Q: The target is the hydrogenase maturation factor HypA from a candidate division Zixibacteria bacterium, and the binder is a 92-residue minibinder.

Target sequence: MCGEIMHELALAESIFHIVEKEMTKYPGSKALKVAIKLGALHEIVPDALQFGFDTMTANTSLAGVQLDIERIPIKGRCRNCGHEIVIEDFVFICPDCFSSDIEMTQGDALEITHLEIE

Starting binder: NHHQKIILNMPPTMDEEAIKELEKLSDEELLELAKEVLKEILKRYKKGEENYEYYIYLYIFLYIFMIIRKRRRKRRRKQNKNKKKKKKIKIQ

This is the structural model for those sequences.
């Protein structure tokens, strides 16, 4: 239970360090927004990630920066019938043919897409 | 779901008096404390020293998170009421 929040905190720290390093390339600029894509397969609690990031940025050069989280849903393709399925409840079964042979095509993204600076 | 399961597993050894003292702090004071606690968590995590003190700091951080989350829910309810009034004025 306690150990699960470390996933969010470790991710927040990674984002913080990446942004901090990138901003050294733009002296005198201030980061306004950090946009990320977060695949649902990672099982990250957005409120916890946001709190961890806000805690890390407080009283630093990144104070006030907005973390913008885009959730990327889990998608797969059934190898038995070829249909595309959206997986919302971690049930990896084709709703059309009930096969468990699913090729995951989306949901593992974890990336910073851009920064907005002034 | 996962979020509800985490909340229900509060540690039984935490002192209720200590919890009440945390709840007296302002959001700014809680954030400052959370920052100091987070430094201790990350320091021990990176060294692989997941001992008793590490878990104490984790529990403190989680309590601060829960306090601030509850206060944000209360403020959001008031803001929604105020936003409803402002929308009325803008439609006029």
């Amino acid at each position: 239970m306690c150990g699960e929040i470390m996933h969010e905190l470790a991710l927040a720290e990674s984002i913080f360090h990446i942004v901090e390093k990138e901003m050294t390339k733009y002296p005198g600029s201030k980061a306004l927004k950090v946009a990320i894509k977060l695949g649902a397969l990672h099982e990250i609690v957005p409120d916890a990630l946001q709190f961890g990031f806000d805690t890390m940025t407080a009283n630093t050069s990144l104070a006030g920066v907005q973390l913008d989280i885009e959730r990327i849903p889990i998608k797969g393709r059934c190898r038995n019938c070829g249909h595309e399925i959206v997986i919302e409840d971690f049930v990896f079964i084709c709703p059309d043919c009930f096969s468990s042979d699913i090729e995951m095509t989306q949901g593992d993204a974890l990336e910073i897409t851009h920064l907005e600076i002034e | 779901n996962h979020h509800q399961k985490i909340i229900l597993n509060m540690p039984p050894t935490m002192d209720e008096e200590a919890i009440k003292e945390l709840e007296k702090l302002s959001d700014e004071e809680l954030l400052e404390l959370a920052k100091e606690v987070l430094k201790e968590i990350l320091k021990r995590y990176k060294k692989g020293e997941e001992n008793y003190e590490y878990y104490i700091y984790l529990y403190i951080f989680l309590y601060i998170f829960m306090i601030i989350r509850k206060r944000r829910r209360k403020r959001r309810r008031k803001q929604n009421k105020n936003k409803k009034k402002k929308k009325k004025i803008k439609i006029q």

How does the binder sit?

A: Its third and fourth helices lie against a largely hydrophobic helical surface. Binder Leu31, Ala34, Phe61, Ile64, Phe65 and Ile68 surround target Phe51, while neighbouring side chains cover target Ile5, Met6 and Leu9. Binder Lys46, Arg69 and Arg72 form salt bridges with target Glu13, Asp47 and Asp54, respectively. All structures and outcomes here are computed, not measured.

Q: What does F61Y do, in the binder's fourth helix?

A: It is predicted to strengthen binding and becomes the current lead. Tyr61 keeps the ring against target Leu9 and Phe51, though contact with Ile5 drops away. The added hydroxyl can hydrogen-bond, but no such bond appears, so the contacts leave the gain unexplained.

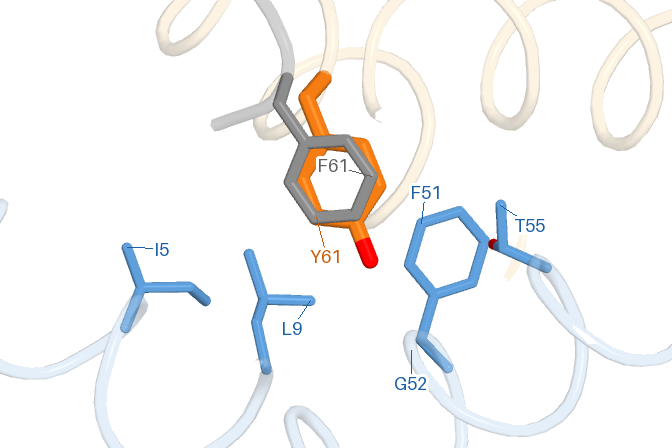
F61Y beside target Ile5, Leu9 and Phe51, with the old side chain gray, the new one orange and target residues blue. Throughout, dashed lines are the polar contacts of just the one model drawn; the text goes by what most predictions agree on, which may be fewer bonds.

Q: And Y61H with I68V, in the same helix?

A: Predicted binding is sharply reduced, and the binder has no reliable placement. Both original residues lie against target Phe51. A smaller, more polar ring and a shorter aliphatic side chain probably cover it poorly, though their effects cannot be separated.

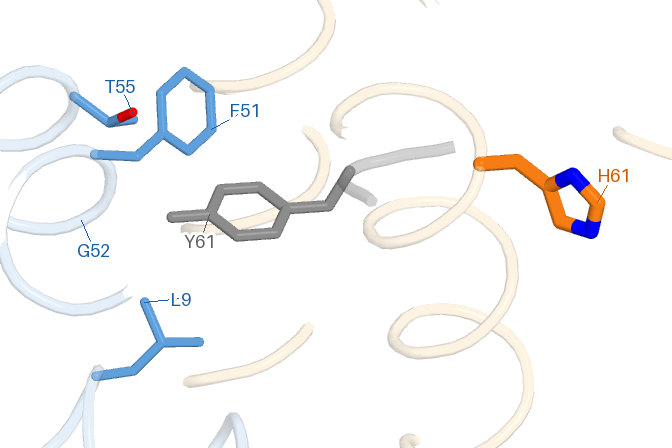
Y61H overlaid on the earlier pose, near target Leu9 and Phe51.

Q: What about K46L in the third helix and K88I in the binder's strand?

A: Predicted binding is essentially unchanged, so the current lead stays. Leu46 gives up the salt bridge to target Glu13, and binder Ile41 loses target Met6. Ile88 rests on target His114 as lysine did. That salt bridge appears dispensable.

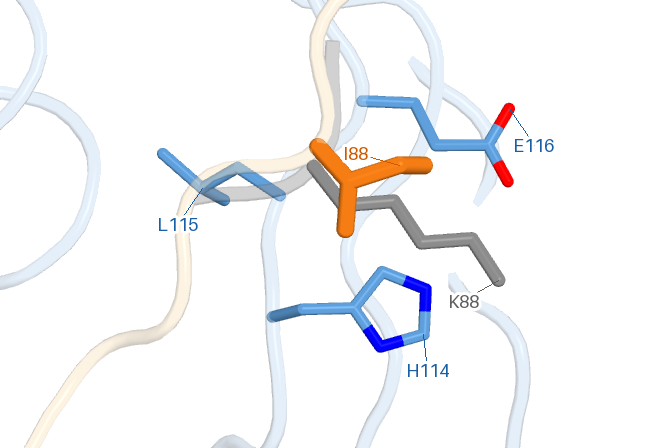
K88I with target His114, Leu115 and Glu116.

Q: How does L62E fare, in the fourth helix?

A: It comes out far behind in the prediction, with no dependable pose. Leu62 packs against target Ile5, and a carboxylate probably pays heavily to shed water beside that hydrocarbon.

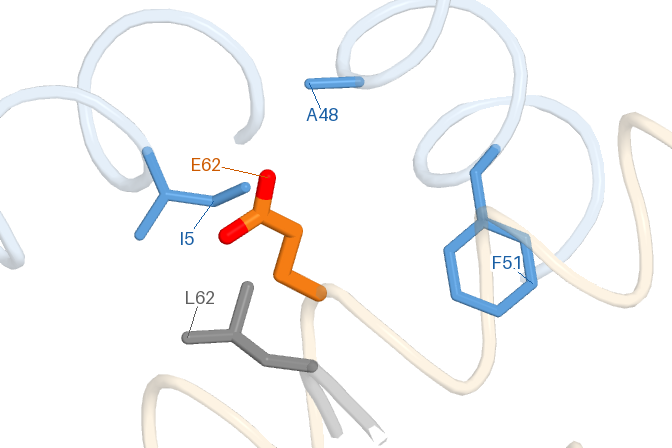
L62E overlaid on the earlier pose, near target Ile5, Ala48 and Phe51.

Q: What happens with I64F in that helix and K87M in the strand?

A: The pair is predicted to weaken binding greatly, leaving the placement uncertain. In the current lead, Ile64 only grazes target Phe51, while Lys87 pairs backbone to backbone with target Ile117. A bulky ring might crowd the helices, but this mutant alone cannot assign blame.

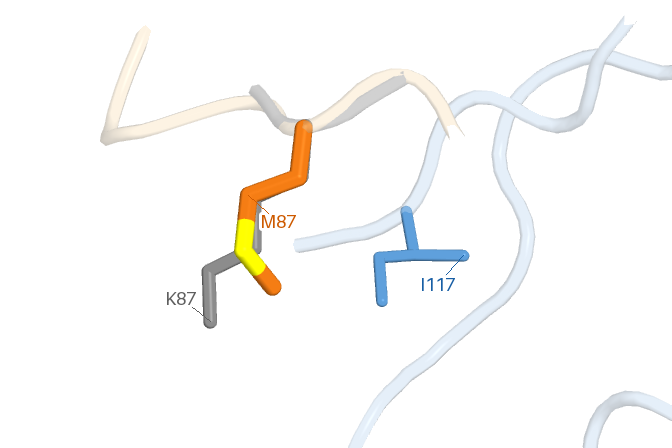
K87M beside target Ile117.

Q: And I64F together with its neighbour F65K?

A: Predicted binding falls steeply, again without a credible pose. Phe65 covers target Asp47, Ala48 and Phe51, so lysine brings charge to a mostly nonpolar patch. I64F could also be responsible, being common to both collapses.

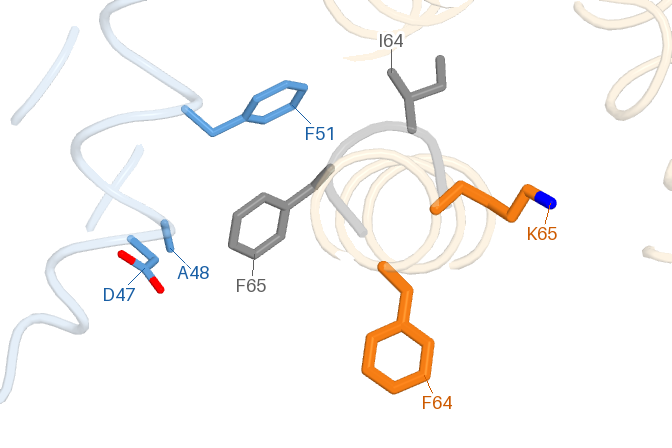
F65K and I64F overlaid on the earlier pose, near target Asp47, Ala48 and Phe51.

Q: What of L42M and Y55N, one in each interface helix, plus K87M?

A: Predicted binding holds about level, and none is kept. Met42 settles against target Met6, which leucine only brushed, while Asn55 loses tyrosine's contact with target Cys2. Met87 retains the packing and backbone hydrogen bond with target Ile117. Its tolerance here points to I64F as the likelier culprit earlier.

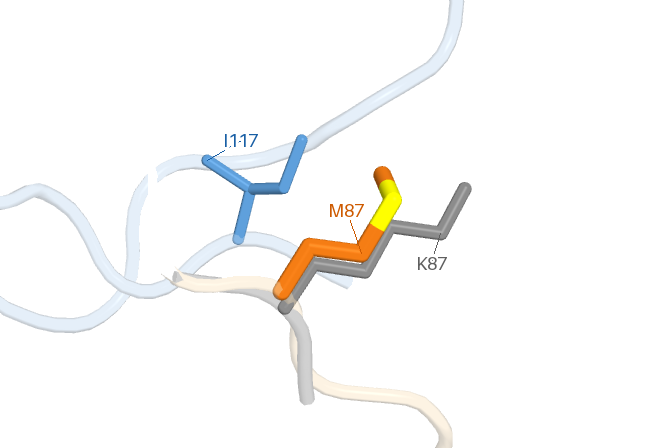
K87M next to target Ile117.

Q: How about K39E in the third helix with I64L in the fourth?

A: This mutant comes out ahead in the prediction and is now the current lead. Position 39 has no lasting target contact either way, and Leu64 skims target Phe51 as isoleucine did. Binder Lys35 gains packing on target Ala58, while binder Glu32 loses a hydrogen bond to target Asn59. Leucine's greater helix propensity may help, but the contacts offer no clear explanation.

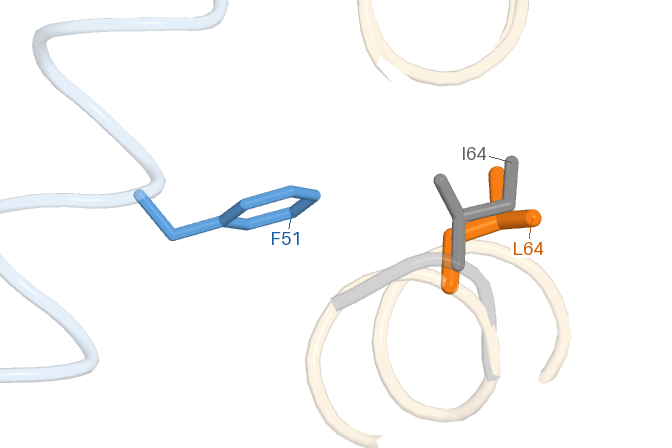
I64L beside target Phe51.

Q: What do E32T, Y54L and L62K do across those helices?

A: They are predicted to weaken binding and are dropped. Thr32 hydrogen-bonds to target Asn59, and binder Tyr61 regains target Ile5, but Leu54 loses tyrosine's light touch on target Met6. Lys62 still reaches Ile5, presumably through its hydrocarbon stem. Charge there may again be costly, though lysine's long reach could make it milder than glutamate.

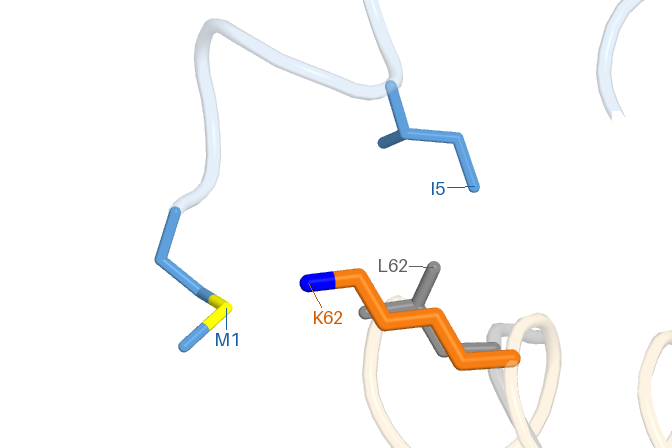
L62K with target Met1 and Ile5.

Q: And A34G and L38A in the third helix, with Y54F in the fourth?

A: Predicted binding is improved, making this the current lead. Gly34 leaves target Phe51 and just brushes Thr55, while Ala38 keeps target Leu9 but releases Thr55 and Met56. Phe54 packs properly on target Met6. Binder Leu31 and Lys35 gain target Thr55, and binder Ile41 gains Leu9. Smaller side chains may let the helix settle closer, and a less polar ring should suit methionine, but no single mutation can be credited.

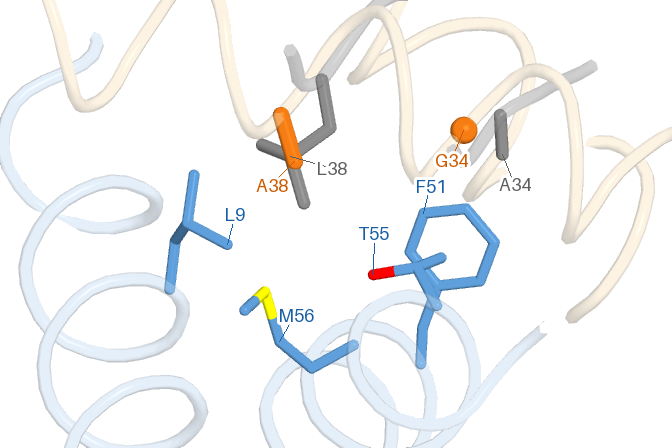
L38A and A34G with target Leu9, Phe51, Thr55 and Met56.

Q: What about Y45F in the third helix, K84R in a loop and I89V in the strand?

A: The prediction barely moves, so they are set aside. Phe45 still covers target Met6, suggesting the hydroxyl is unnecessary. Arg84 stays at the fringe of target Glu118. Val89 loses target Ile117 but keeps Tyr26 and the backbone bond to Leu115.

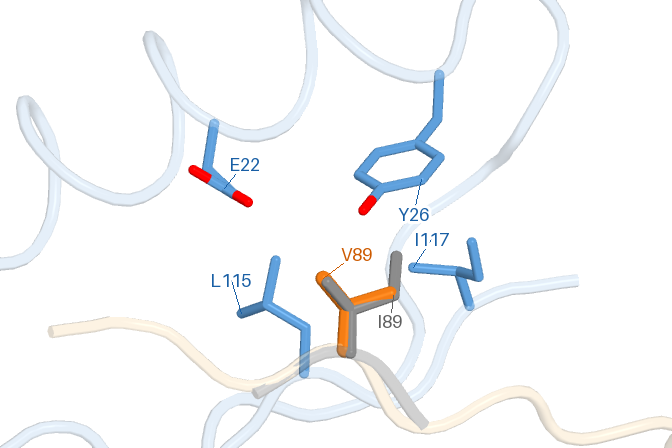
I89V among target Glu22, Tyr26, Leu115 and Ile117.

Q: How does K35E in the third helix fare with K86Q and K90A, around the strand?

A: The mutant falls behind in the prediction. Lys35 hydrogen-bonds to the backbone of target Met56 and Ala58, whereas Glu35 bonds to Asn59. Gln86 still touches target Leu32 and Glu116 but forfeits the salt bridge to the latter, and position 90 remains marginal. Losing either of the first two lysines could explain the decline.

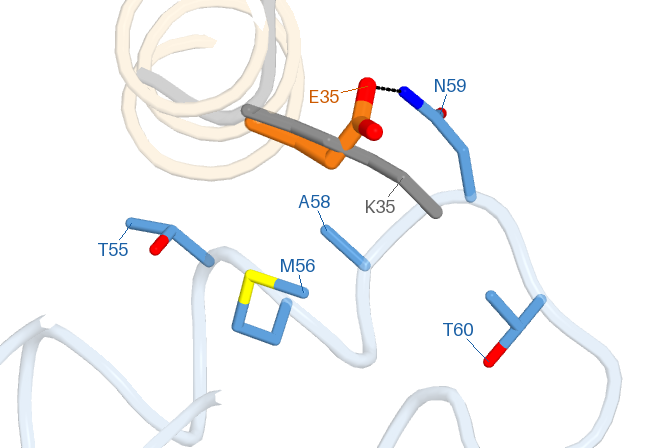
K35E near target Thr55, Met56, Ala58 and Asn59.

Q: And L8V in the first helix, L62V in the fourth and K88R in the strand?

A: Predicted binding stays much the same, as does the current lead. Position 8 is away from the interface. Val62 keeps target Ile5 and adds Met1 and Cys2, consistent with a nonpolar preference. Arg88 stays on target His114 and adds a salt bridge to Glu116, without evident benefit.

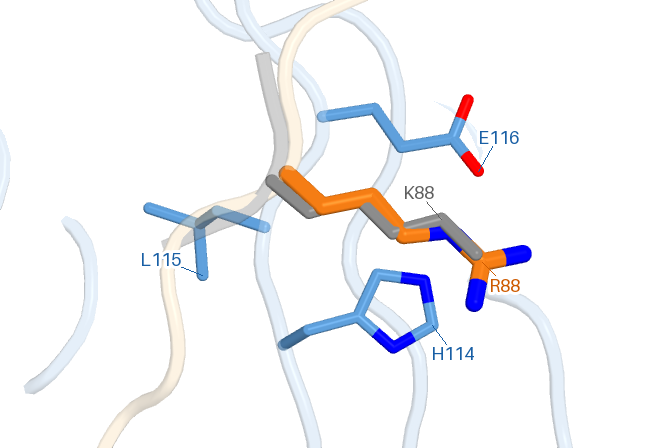
K88R beside target His114 and Glu116.

Q: What follows from K5E in the first helix, with F65M and R73S in the fourth?

A: Predicted binding is reduced. Position 5 has no steady partner, but Met65 loses target Ile5 and Asp47, keeping Ala48 and Phe51. Ser73 abandons a salt bridge to Asp47. Elsewhere, binder Lys35 gains packing on target Met56 and binder Glu32 leaves target Asn59. The missing ring, the missing charge or both probably matter.

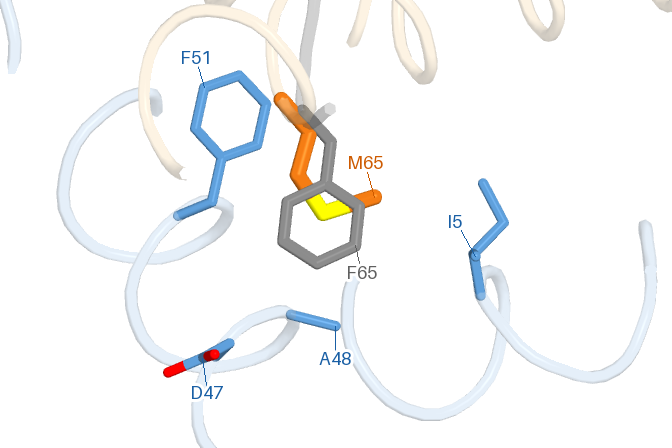
F65M with target Ile5, Asp47, Ala48 and Phe51.

Q: What does F65Y do by itself?

A: Predicted binding is effectively unchanged, so Phe65 stays. Tyrosine covers the same target residues, Ile5, Asp47, Ala48 and Phe51, although binder Arg69 slips off Asp47. The ring seems to be what counts.

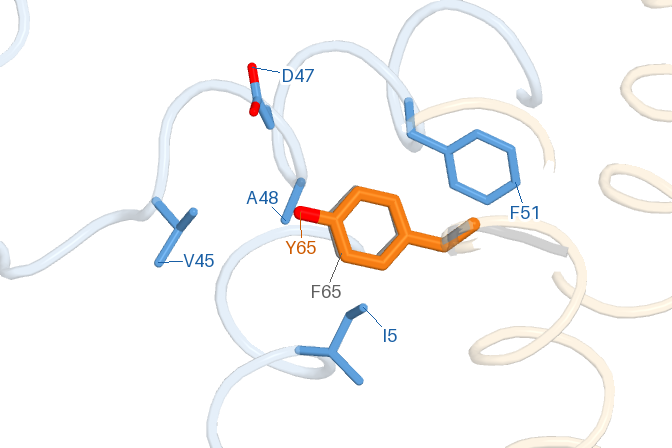
F65Y against target Ile5, Asp47, Ala48 and Phe51.

Q: How about A38S and L42F in the third helix, with K90P in the strand?

A: This combination comes out behind in the prediction. Ser38 still meets target Leu9, Phe42 adds target Ala10 to Leu9 and Glu13, and Pro90 loses a faint contact with target Thr113 and His114. Binder Lys35 loses its bond to target Met56, and binder Leu58 leaves target Ile5. A polar group against leucine, a wedging ring or proline distorting the strand could each contribute.

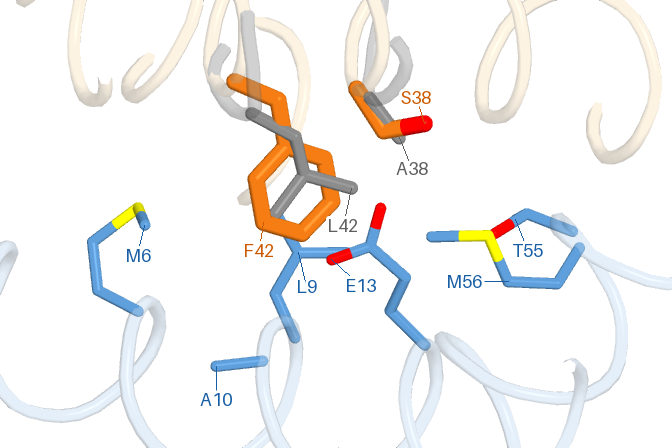
L42F and A38S near target Leu9, Ala10 and Glu13.

Q: And K84Q in the loop with I89V in the strand?

A: Predicted binding shows no real change. Gln84, like lysine, hardly reaches target Glu118. Val89 trades packing on target Ile117 for Leu115, keeping Tyr26 and its backbone bond. Either branched side chain seems to suit this strand.

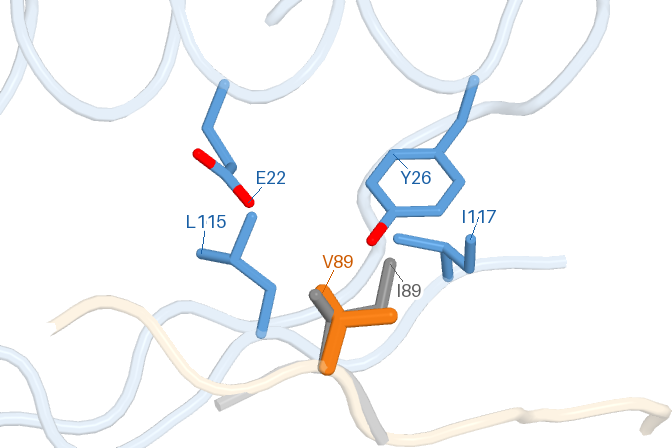
I89V with target Tyr26, Leu115 and Ile117.

Q: Which design is best overall?

A: The one carrying A34G, L38A, K39E, Y54F, F61Y and I64L. It is far ahead of the start in the prediction, with a confidently modelled interface.

Final binder: NHHQKIILNMPPTMDEEAIKELEKLSDEELLELGKEVAEEILKRYKKGEENYEFYIYLYIYLYLFMIIRKRRRKRRRKQNKNKKKKKKIKIQ

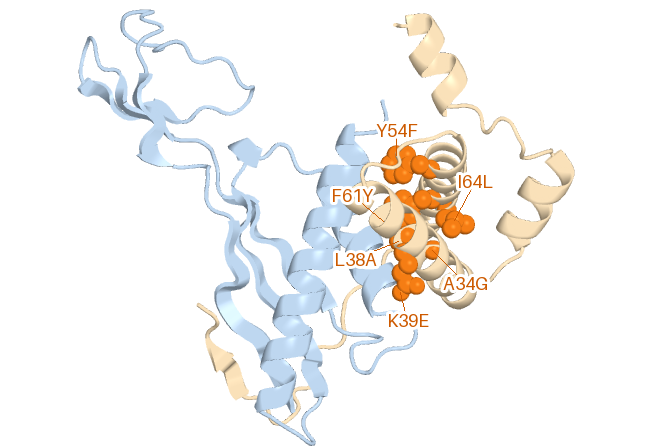
The final complex, with the target pale blue, the binder pale orange and side chains differing from the start as orange spheres.

Q: What does this target want from a binder?

A: The predictions favor nonpolar cover for target Ile5, Met6, Leu9 and Phe51. On the binder, that means tyrosine at 61, phenylalanine or tyrosine at 65, aromatics at 45 and 54, and aliphatics at 62, 64 and 68. Small residues at 34 and 38 are favored in combination with Phe54.

Around that core, the favored design uses Lys35 against the backbone of target Met56 and Ala58, and Arg72, Arg73 and Lys86 against target Asp54, Asp47 and Glu116, respectively. Binder positions 87 and 89 pair with the target strand at Ile117 and Leu115 and tolerate some side-chain variation.

The clearest thing to avoid is glutamate at binder position 62. Evidence from combined mutations also argues against phenylalanine at 64, lysine at 62 or 65, and shrinking 61 and 68 together.